# Fitting a minibinder to 3,4-dihydroxy-2-butanone 4-phosphate synthase

How do you grip a surface where greasy side chains, charges and exposed backbone lie side by side? This site on 3,4-dihydroxy-2-butanone 4-phosphate synthase, built largely from loops, poses that problem to a three-helix, 67-residue minibinder. None of these binders has been made or tested; structures and outcomes alike are computed.

Target sequence: MAALDTSVDAAIDAFRDGRPVLVHDFADREGEVDIVYPARSVTPADVARMRSDAGGLICVALSHEVATAFDLPFLVDELDHPAADGGDLGYDSRSSFSLPVNHRDTYTGITDDDRARTIAELGHAAADPDNTDFAAEFRAPGHVHVLRAAPSLADRKGHTELGIALAAAADREPAAVVCEMLDEETGGARSVADARAYADRHDLVFVEGAALVDELA

Starting binder: GRRRRFGRRSREYRAQLRLKLLFMLDFDLAELDAAQNDPEYRERYTPKDVERIREEINFYRRRLRRF

Folding the sequences together gives this model.
Amino acid sequence: MAALDTSVDAAIDAFRDGRPVLVHDFADREGEVDIVYPARSVTPADVARMRSDAGGLICVALSHEVATAFDLPFLVDELDHPAADGGDLGYDSRSSFSLPVNHRDTYTGITDDDRARTIAELGHAAADPDNTDFAAEFRAPGHVHVLRAAPSLADRKGHTELGIALAAAADREPAAVVCEMLDEETGGARSVADARAYADRHDLVFVEGAALVDELA
Amino acid sequence: GRRRRFGRRSREYRAQLRLKLLFMLDFDLAELDAAQNDPEYRERYTPKDVERIREEINFYRRRLRRF
């Protein structure tokens, strides 16, 4: 059907223009919808939207190559706790979370202005990672979560990797915001139907993660 | 067969999610304490900043109750 093919193209066009996209994950993973932004274009108004309309954690996904260049760890590997000893886990079984950070030019790091600054600066840094001194620009801990994407969609198909794949297809730097859309009443994931209605009301693209995998993997 | 690998994958994800939530809760509680009791931090944090930290603490506590 033409609508499915055009949804991936529309998502790429939206990302290219700095606009967000709603992405629905596979049912056999988390089965949730995230609002996804190209990181470099995020504004304080975008942070306010994520806080008020989505409600999930505001995370910046970095590509595998960028995260490696920044020497960013997986958070669980740095915890000195018996519960964190999971052995050798593959990318598909491992949490993507790295350090939470603030950009050093922010004040408290928690305001919409400060989080937008941290997010946009992560996007800026991702465009030229080999010339970035991450510790000189960012400090941990902070109020923006960083995620390490797996090397490819073949390795992992979460929102982290889907966001990076979208950024790549849109010819943008390899940094994407992912923020889960929650149901305010239950505190759990917002239904797909409600997320689609939100996209329609706000003139946003809604795309299936499976369609992204089929076209971009 | 209907619920083949959901239980194990789900437990592993929940365990990792729980650890992340505990780490972030600890960070926010330490930040809140500093914002209230450390003179250097109190000058930096407005009442709105403190409110946002409390909202995050409440979010993490609610999510942790599901474990």

Each variant is built on and compared with the best design so far, the current lead.

## Around the target's Thr108, Ile110 and His143

Were the binder to take on Glu31Asn/Arg44Asn, the predicted result would be weaker binding. In the starting binder, Glu31 hydrogen-bonds to target His143, while Arg44 lies against target Tyr107 and hydrogen-bonds to its backbone. The variant has no reliable placement on the target. Asparagine may be too short for either job, but neither swap can be blamed alone.

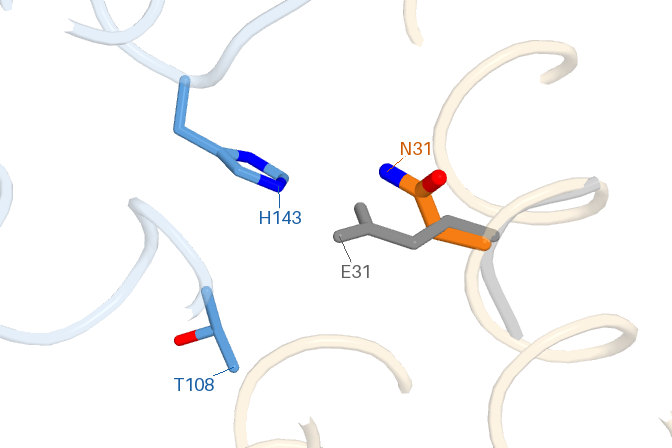
Glu31Asn, overlaid on the earlier pose, with the old side chain gray, the new one orange, and target Thr108 and His143 blue. Each close-up shows one of several predicted models, with close polar atoms joined by dashes; the text counts only contacts that most of the models share.

Provided Asp49Ile is present, the binder's hold is expected to tighten. On helix 3, the aspartate rests against target Thr108 and Ile110. Isoleucine keeps the Thr108 contact, and binder Ile53 now meets Ile110, although contacts with target Leu75 and Leu182 lapse. Burying a hydrocarbon here probably costs less than stripping water from a carboxylate. This variant becomes the current lead.

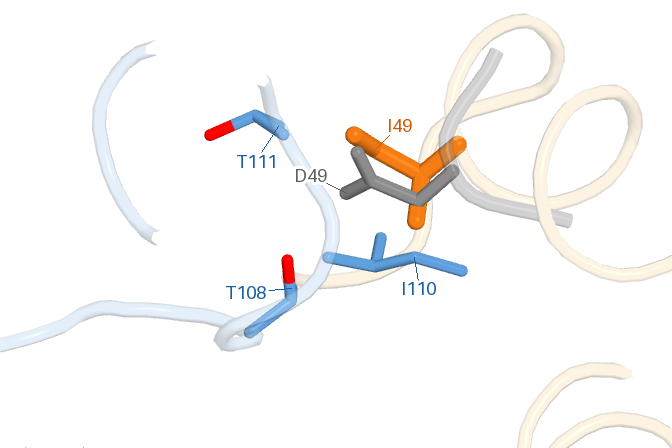
Asp49Ile beside target Thr108, Ile110 and Thr111.

According to the prediction, the Tyr13Asn/Glu56Val variant binds far worse than the current lead. Binder Tyr13 ordinarily touches target Ser95, while binder Glu56 leans on target Ile110, forms a salt bridge with Arg115 and hydrogen-bonds to His143. No dependable pose emerges. Valine can make neither polar interaction, though the tyrosine's removal may also matter.

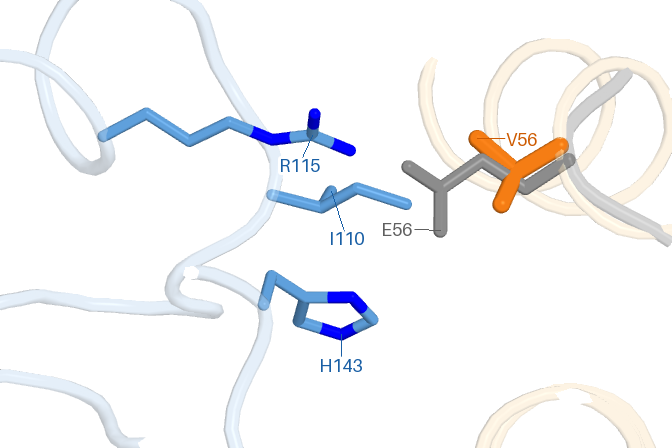
Glu56Val, overlaid on the earlier pose, with target Ile110, Arg115 and His143.

In this model, Glu56Arg appears to leave the binder far worse at binding. The pose is again uncertain, but this time position 56 is isolated. Putting a positive charge opposite target Arg115 plausibly turns attraction into repulsion.

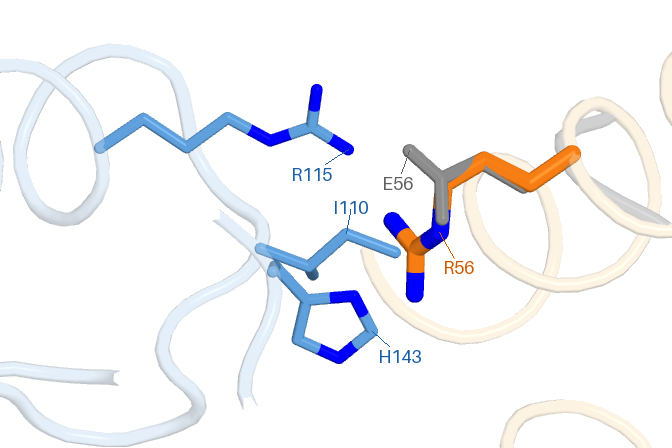
Glu56Arg, overlaid on the earlier pose, with target Ile110, Arg115 and His143.

Were the binder to adopt Phe27His/Arg44Met, the computed result would be a large loss of binding. Phe27, on helix 1, covers target Pro141, Gly142 and His143. Histidine is smaller and more polar, and methionine cannot reproduce Arg44's hydrogen bond to the backbone of target Tyr107. Either swap could be responsible, and there is no trustworthy pose to inspect.

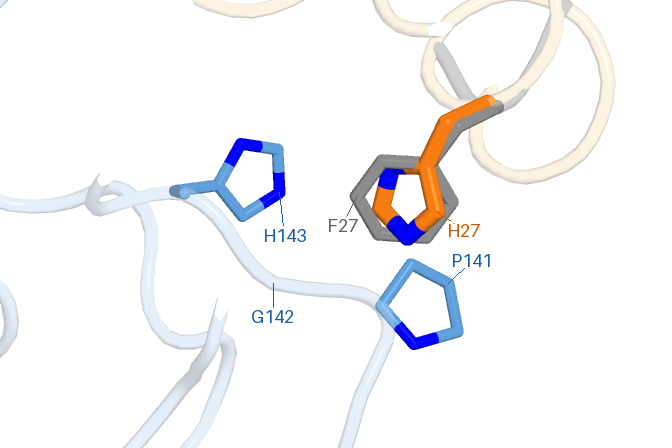
Phe27His, overlaid on the earlier pose, with target Pro141, Gly142 and His143.

## Helix 3 and the binder's ends

With Arg66Tyr present, the binder's predicted grip stays about the same. Near the end of helix 3, the arginine hydrogen-bonds to the backbone of target Gly187, whereas tyrosine only grazes target Thr186. That bond seems dispensable, and the current lead stands.

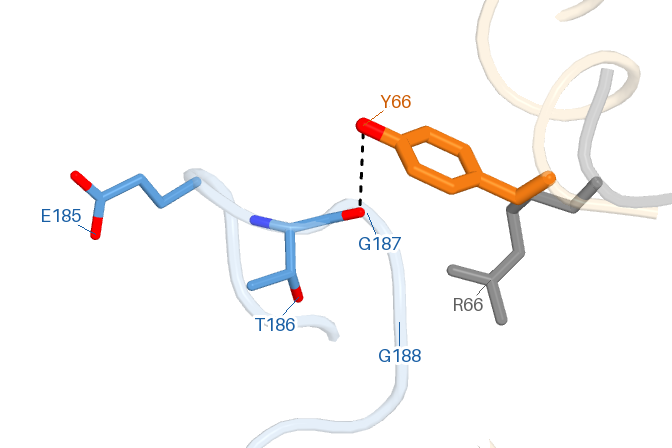
Arg66Tyr beside target Glu185, Thr186, Gly187 and Gly188.

The prediction has the Arg52Met variant binding better than the current lead. Binder Arg52 forms a salt bridge with target Asp112 and hydrogen-bonds to the backbone of Ile110, but it also presses against the target's positively charged Arg51. Methionine settles against target Ile110 and Thr111, and binder Gln16 picks up target Arg94. Relief from repulsion, together with nonpolar packing, apparently outweighs the lost polar bonds. The swap is kept.

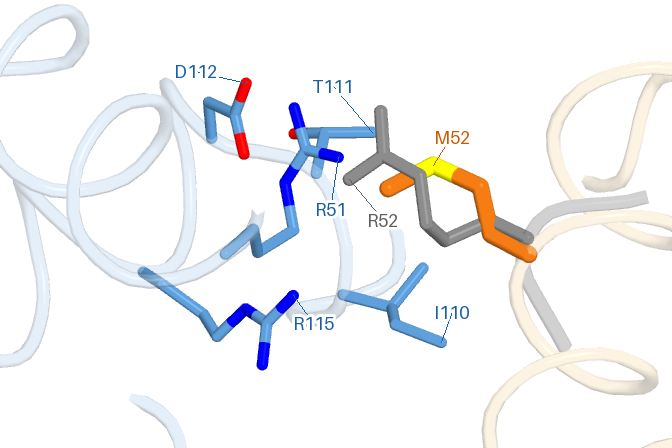
Arg52Met among target Arg51, Ile110, Thr111, Asp112 and Arg115.

In this model, Phe6Tyr/Arg8Glu appears to leave binding about where it is. These binder positions, in the opening loop and helix 1, make no lasting target contact before or after. The contact between binder Gln16 and target Arg94 disappears at little evident cost. Neither swap is kept.

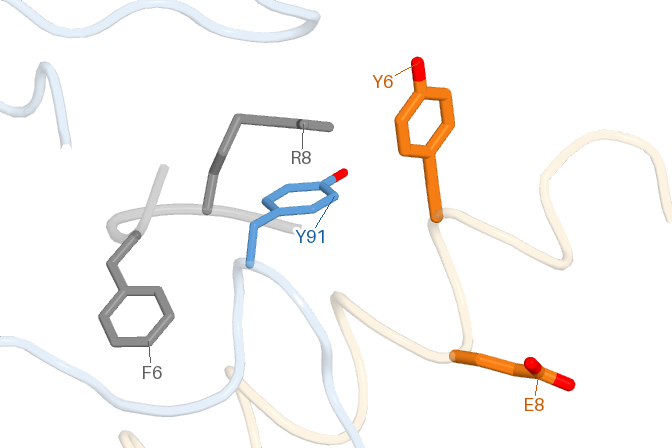
Phe6Tyr/Arg8Glu with target Tyr91, the old binder overlaid on the new pose.

## The target's Phe97 and the Tyr107 to Ile110 loop

Were the binder to take on Arg2Ala/Lys20Ala, the result would be a large improvement in predicted binding. Position 2, in the opening loop, has no steady partner with either side chain. Lys20, on helix 1, lies against target Leu75, Phe97 and His145 and hydrogen-bonds to the histidine, while alanine touches only Phe97.

The binder also shifts. Its Gln16 trades target Arg94 and Ser95 for a hydrogen bond to Ser96, its Leu19 reaches target Val76, and its Leu21 reaches target Leu57. Removing a long, charged side chain may let the helix settle onto this nonpolar patch, although Lys20Ala is not tested alone. Both swaps enter the current lead.

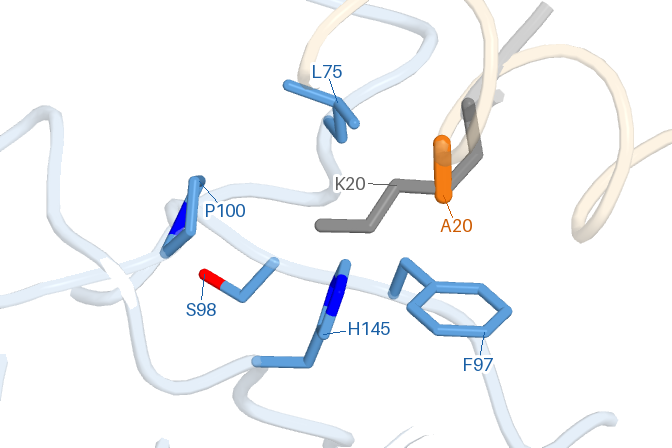
Lys20Ala facing target Leu75, Phe97, Ser98, Pro100 and His145.

Provided Ile53Val is present, the binder's hold is expected to loosen sharply. Ile53, on helix 3, sits against target Ile110, and the valine variant cannot be placed with confidence. Losing a single methylene group may spoil a close fit, either at the interface or between the binder's own helices.

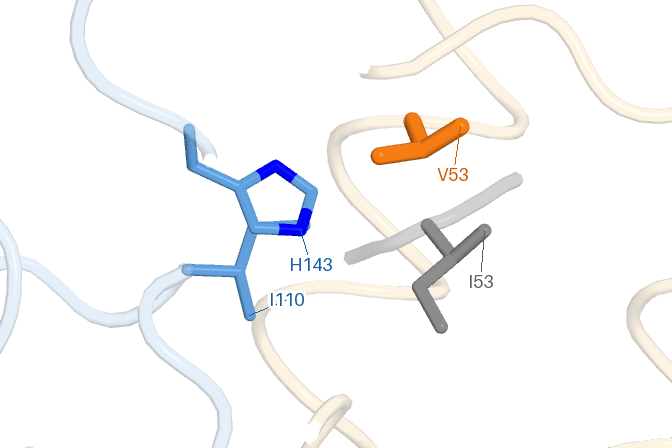
Ile53Val, overlaid on the earlier pose, with target Ile110 and His143.

According to the prediction, the Arg44Leu variant binds far worse than the current lead. Arg44, on helix 2, lies along target Tyr107, but leucine finds no stable partner. The binder moves, losing contacts with target Asp28 and Thr186. This isolated swap suggests that arginine's reach or polar tip matters, consistent with the earlier variants carrying asparagine and methionine here.

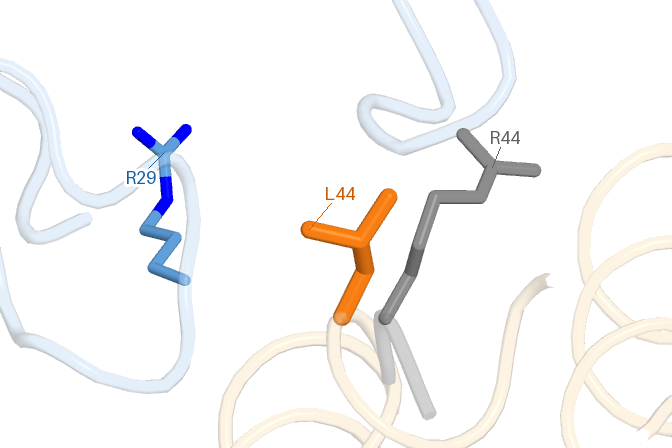
Arg44Leu with target Arg29, the old binder overlaid on the new pose.

## Along helix 1

In this model, Glu12Lys appears to make the binder far worse at binding. Binder Glu12 only brushes target Asp88, Leu89 and Gly90, and the variant yields no convincing pose. The contacts do not explain this result, since a nearby aspartate might be expected to welcome lysine.

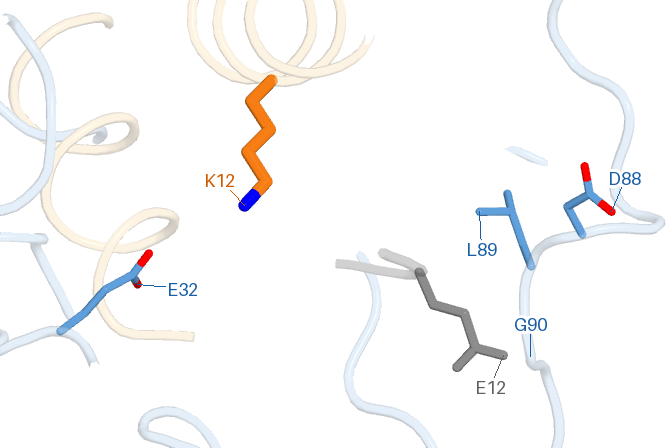
Glu12Lys, overlaid on the earlier pose, with target Glu32, Asp88, Leu89 and Gly90.

Were the binder to carry Glu12Ser, predicted binding would be essentially unchanged. Serine rests on target Leu89, binder Tyr13 gains target Phe97, and binder Phe6 leaves target Asp28. The negative charge therefore seems unnecessary, so lysine's trouble may be its length or positive charge. The current lead keeps Glu12.

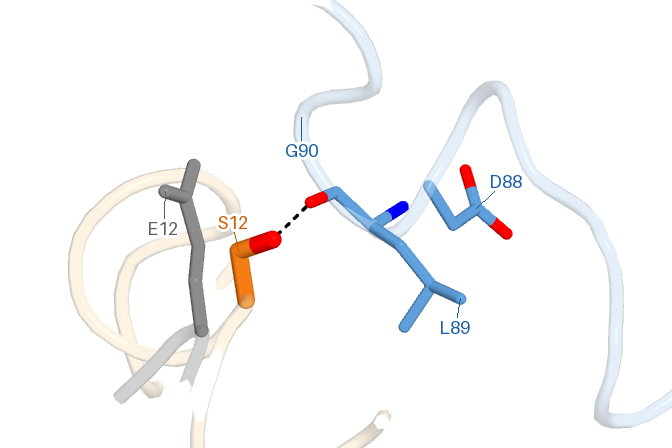
Glu12Ser beside target Asp88, Leu89 and Gly90.

With Phe6Trp/Asp28Tyr in place, the binder's modelled hold tightens. Trp6 gives up Phe6's contact with target Asp28 and finds no steady replacement. The binder's own Asp28 scarcely reaches target His143, whereas Tyr28 lies against both His143 and Ile110. Binder Glu56 loses its hydrogen bond to that histidine. The added aromatic packing is the likelier source of the gain, but the swaps are not tested separately. Both are carried forward.

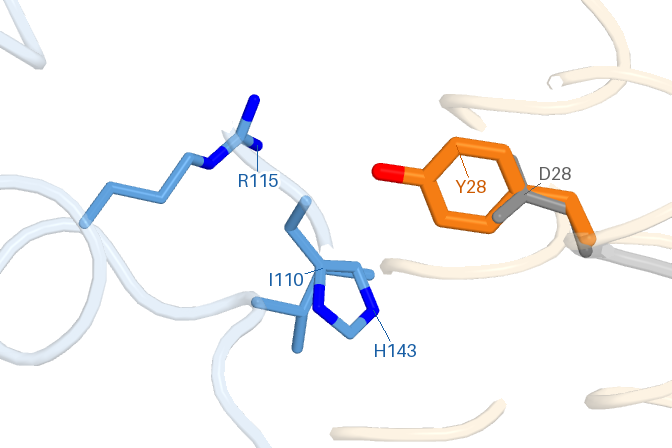
Binder swap Asp28Tyr beside target Ile110, Arg115 and His143.

The prediction has the Asp26Pro variant binding far worse than the current lead. Neither residue makes a lasting target contact, yet the binder shifts. Its Leu21, Phe23 and Met24 lose target Leu57, Pro141 and His145 respectively, while its Ile49 gains target Thr111. Proline lacks the backbone NH that helical hydrogen bonding needs, so it probably distorts helix 1.

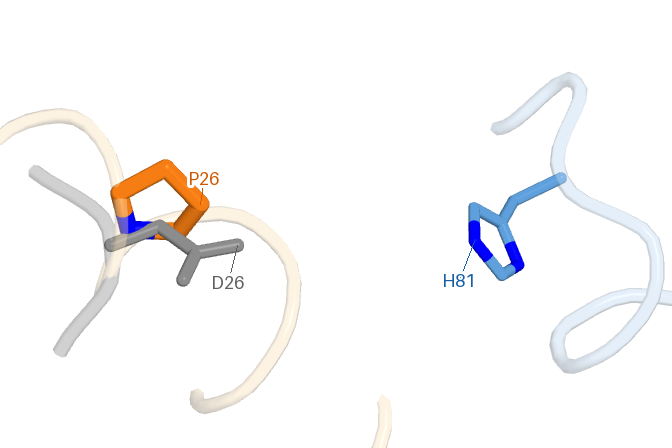
Asp26Pro with target His81.

## The whole interface

The best design overall carries Arg2Ala/Phe6Trp/Lys20Ala/Asp28Tyr/Asp49Ile/Arg52Met. It is predicted to bind far better than the starting binder, and its interface is modelled with confidence.

Final binder: GARRRWGRRSREYRAQLRLALLFMLDFYLAELDAAQNDPEYRERYTPKIVEMIREEINFYRRRLRRF

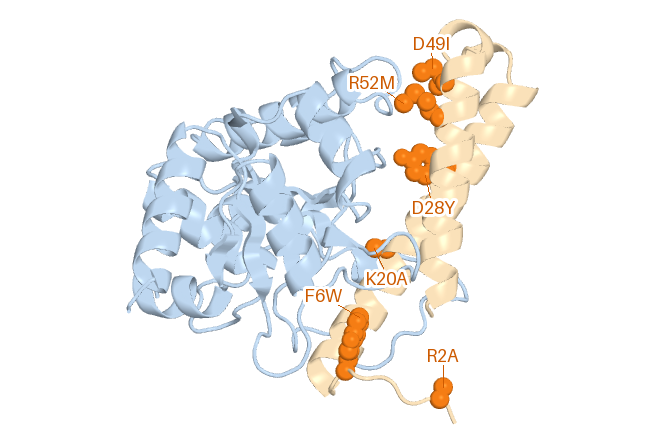
The final complex, with the target pale blue, the binder pale orange and side chains that differ from the start as orange spheres.

The predictions favor a largely nonpolar face on helix 1. A small binder Ala20 faces target Phe97, flanked by the binder's Leu17, Leu19, Leu21, Phe23 and Met24, while its aromatic Phe27 and Tyr28 meet target His143. The evidence for positions 20, 27 and 28 comes from paired swaps. On helix 3, the predictions favor hydrophobic Ile49, Met52 and Ile53 gathered around target Ile110.

They also favor keeping selected charges: binder Glu56 opposite target Arg115, and binder Arg44 along target Tyr107. Binder positions 6, 8 and 66 appear more forgiving. The choices they discourage are a positive charge beside target Arg51 or Arg115, a shorter side chain at binder position 53, lysine at position 12, and proline within helix 1, even at a position with no steady target contact.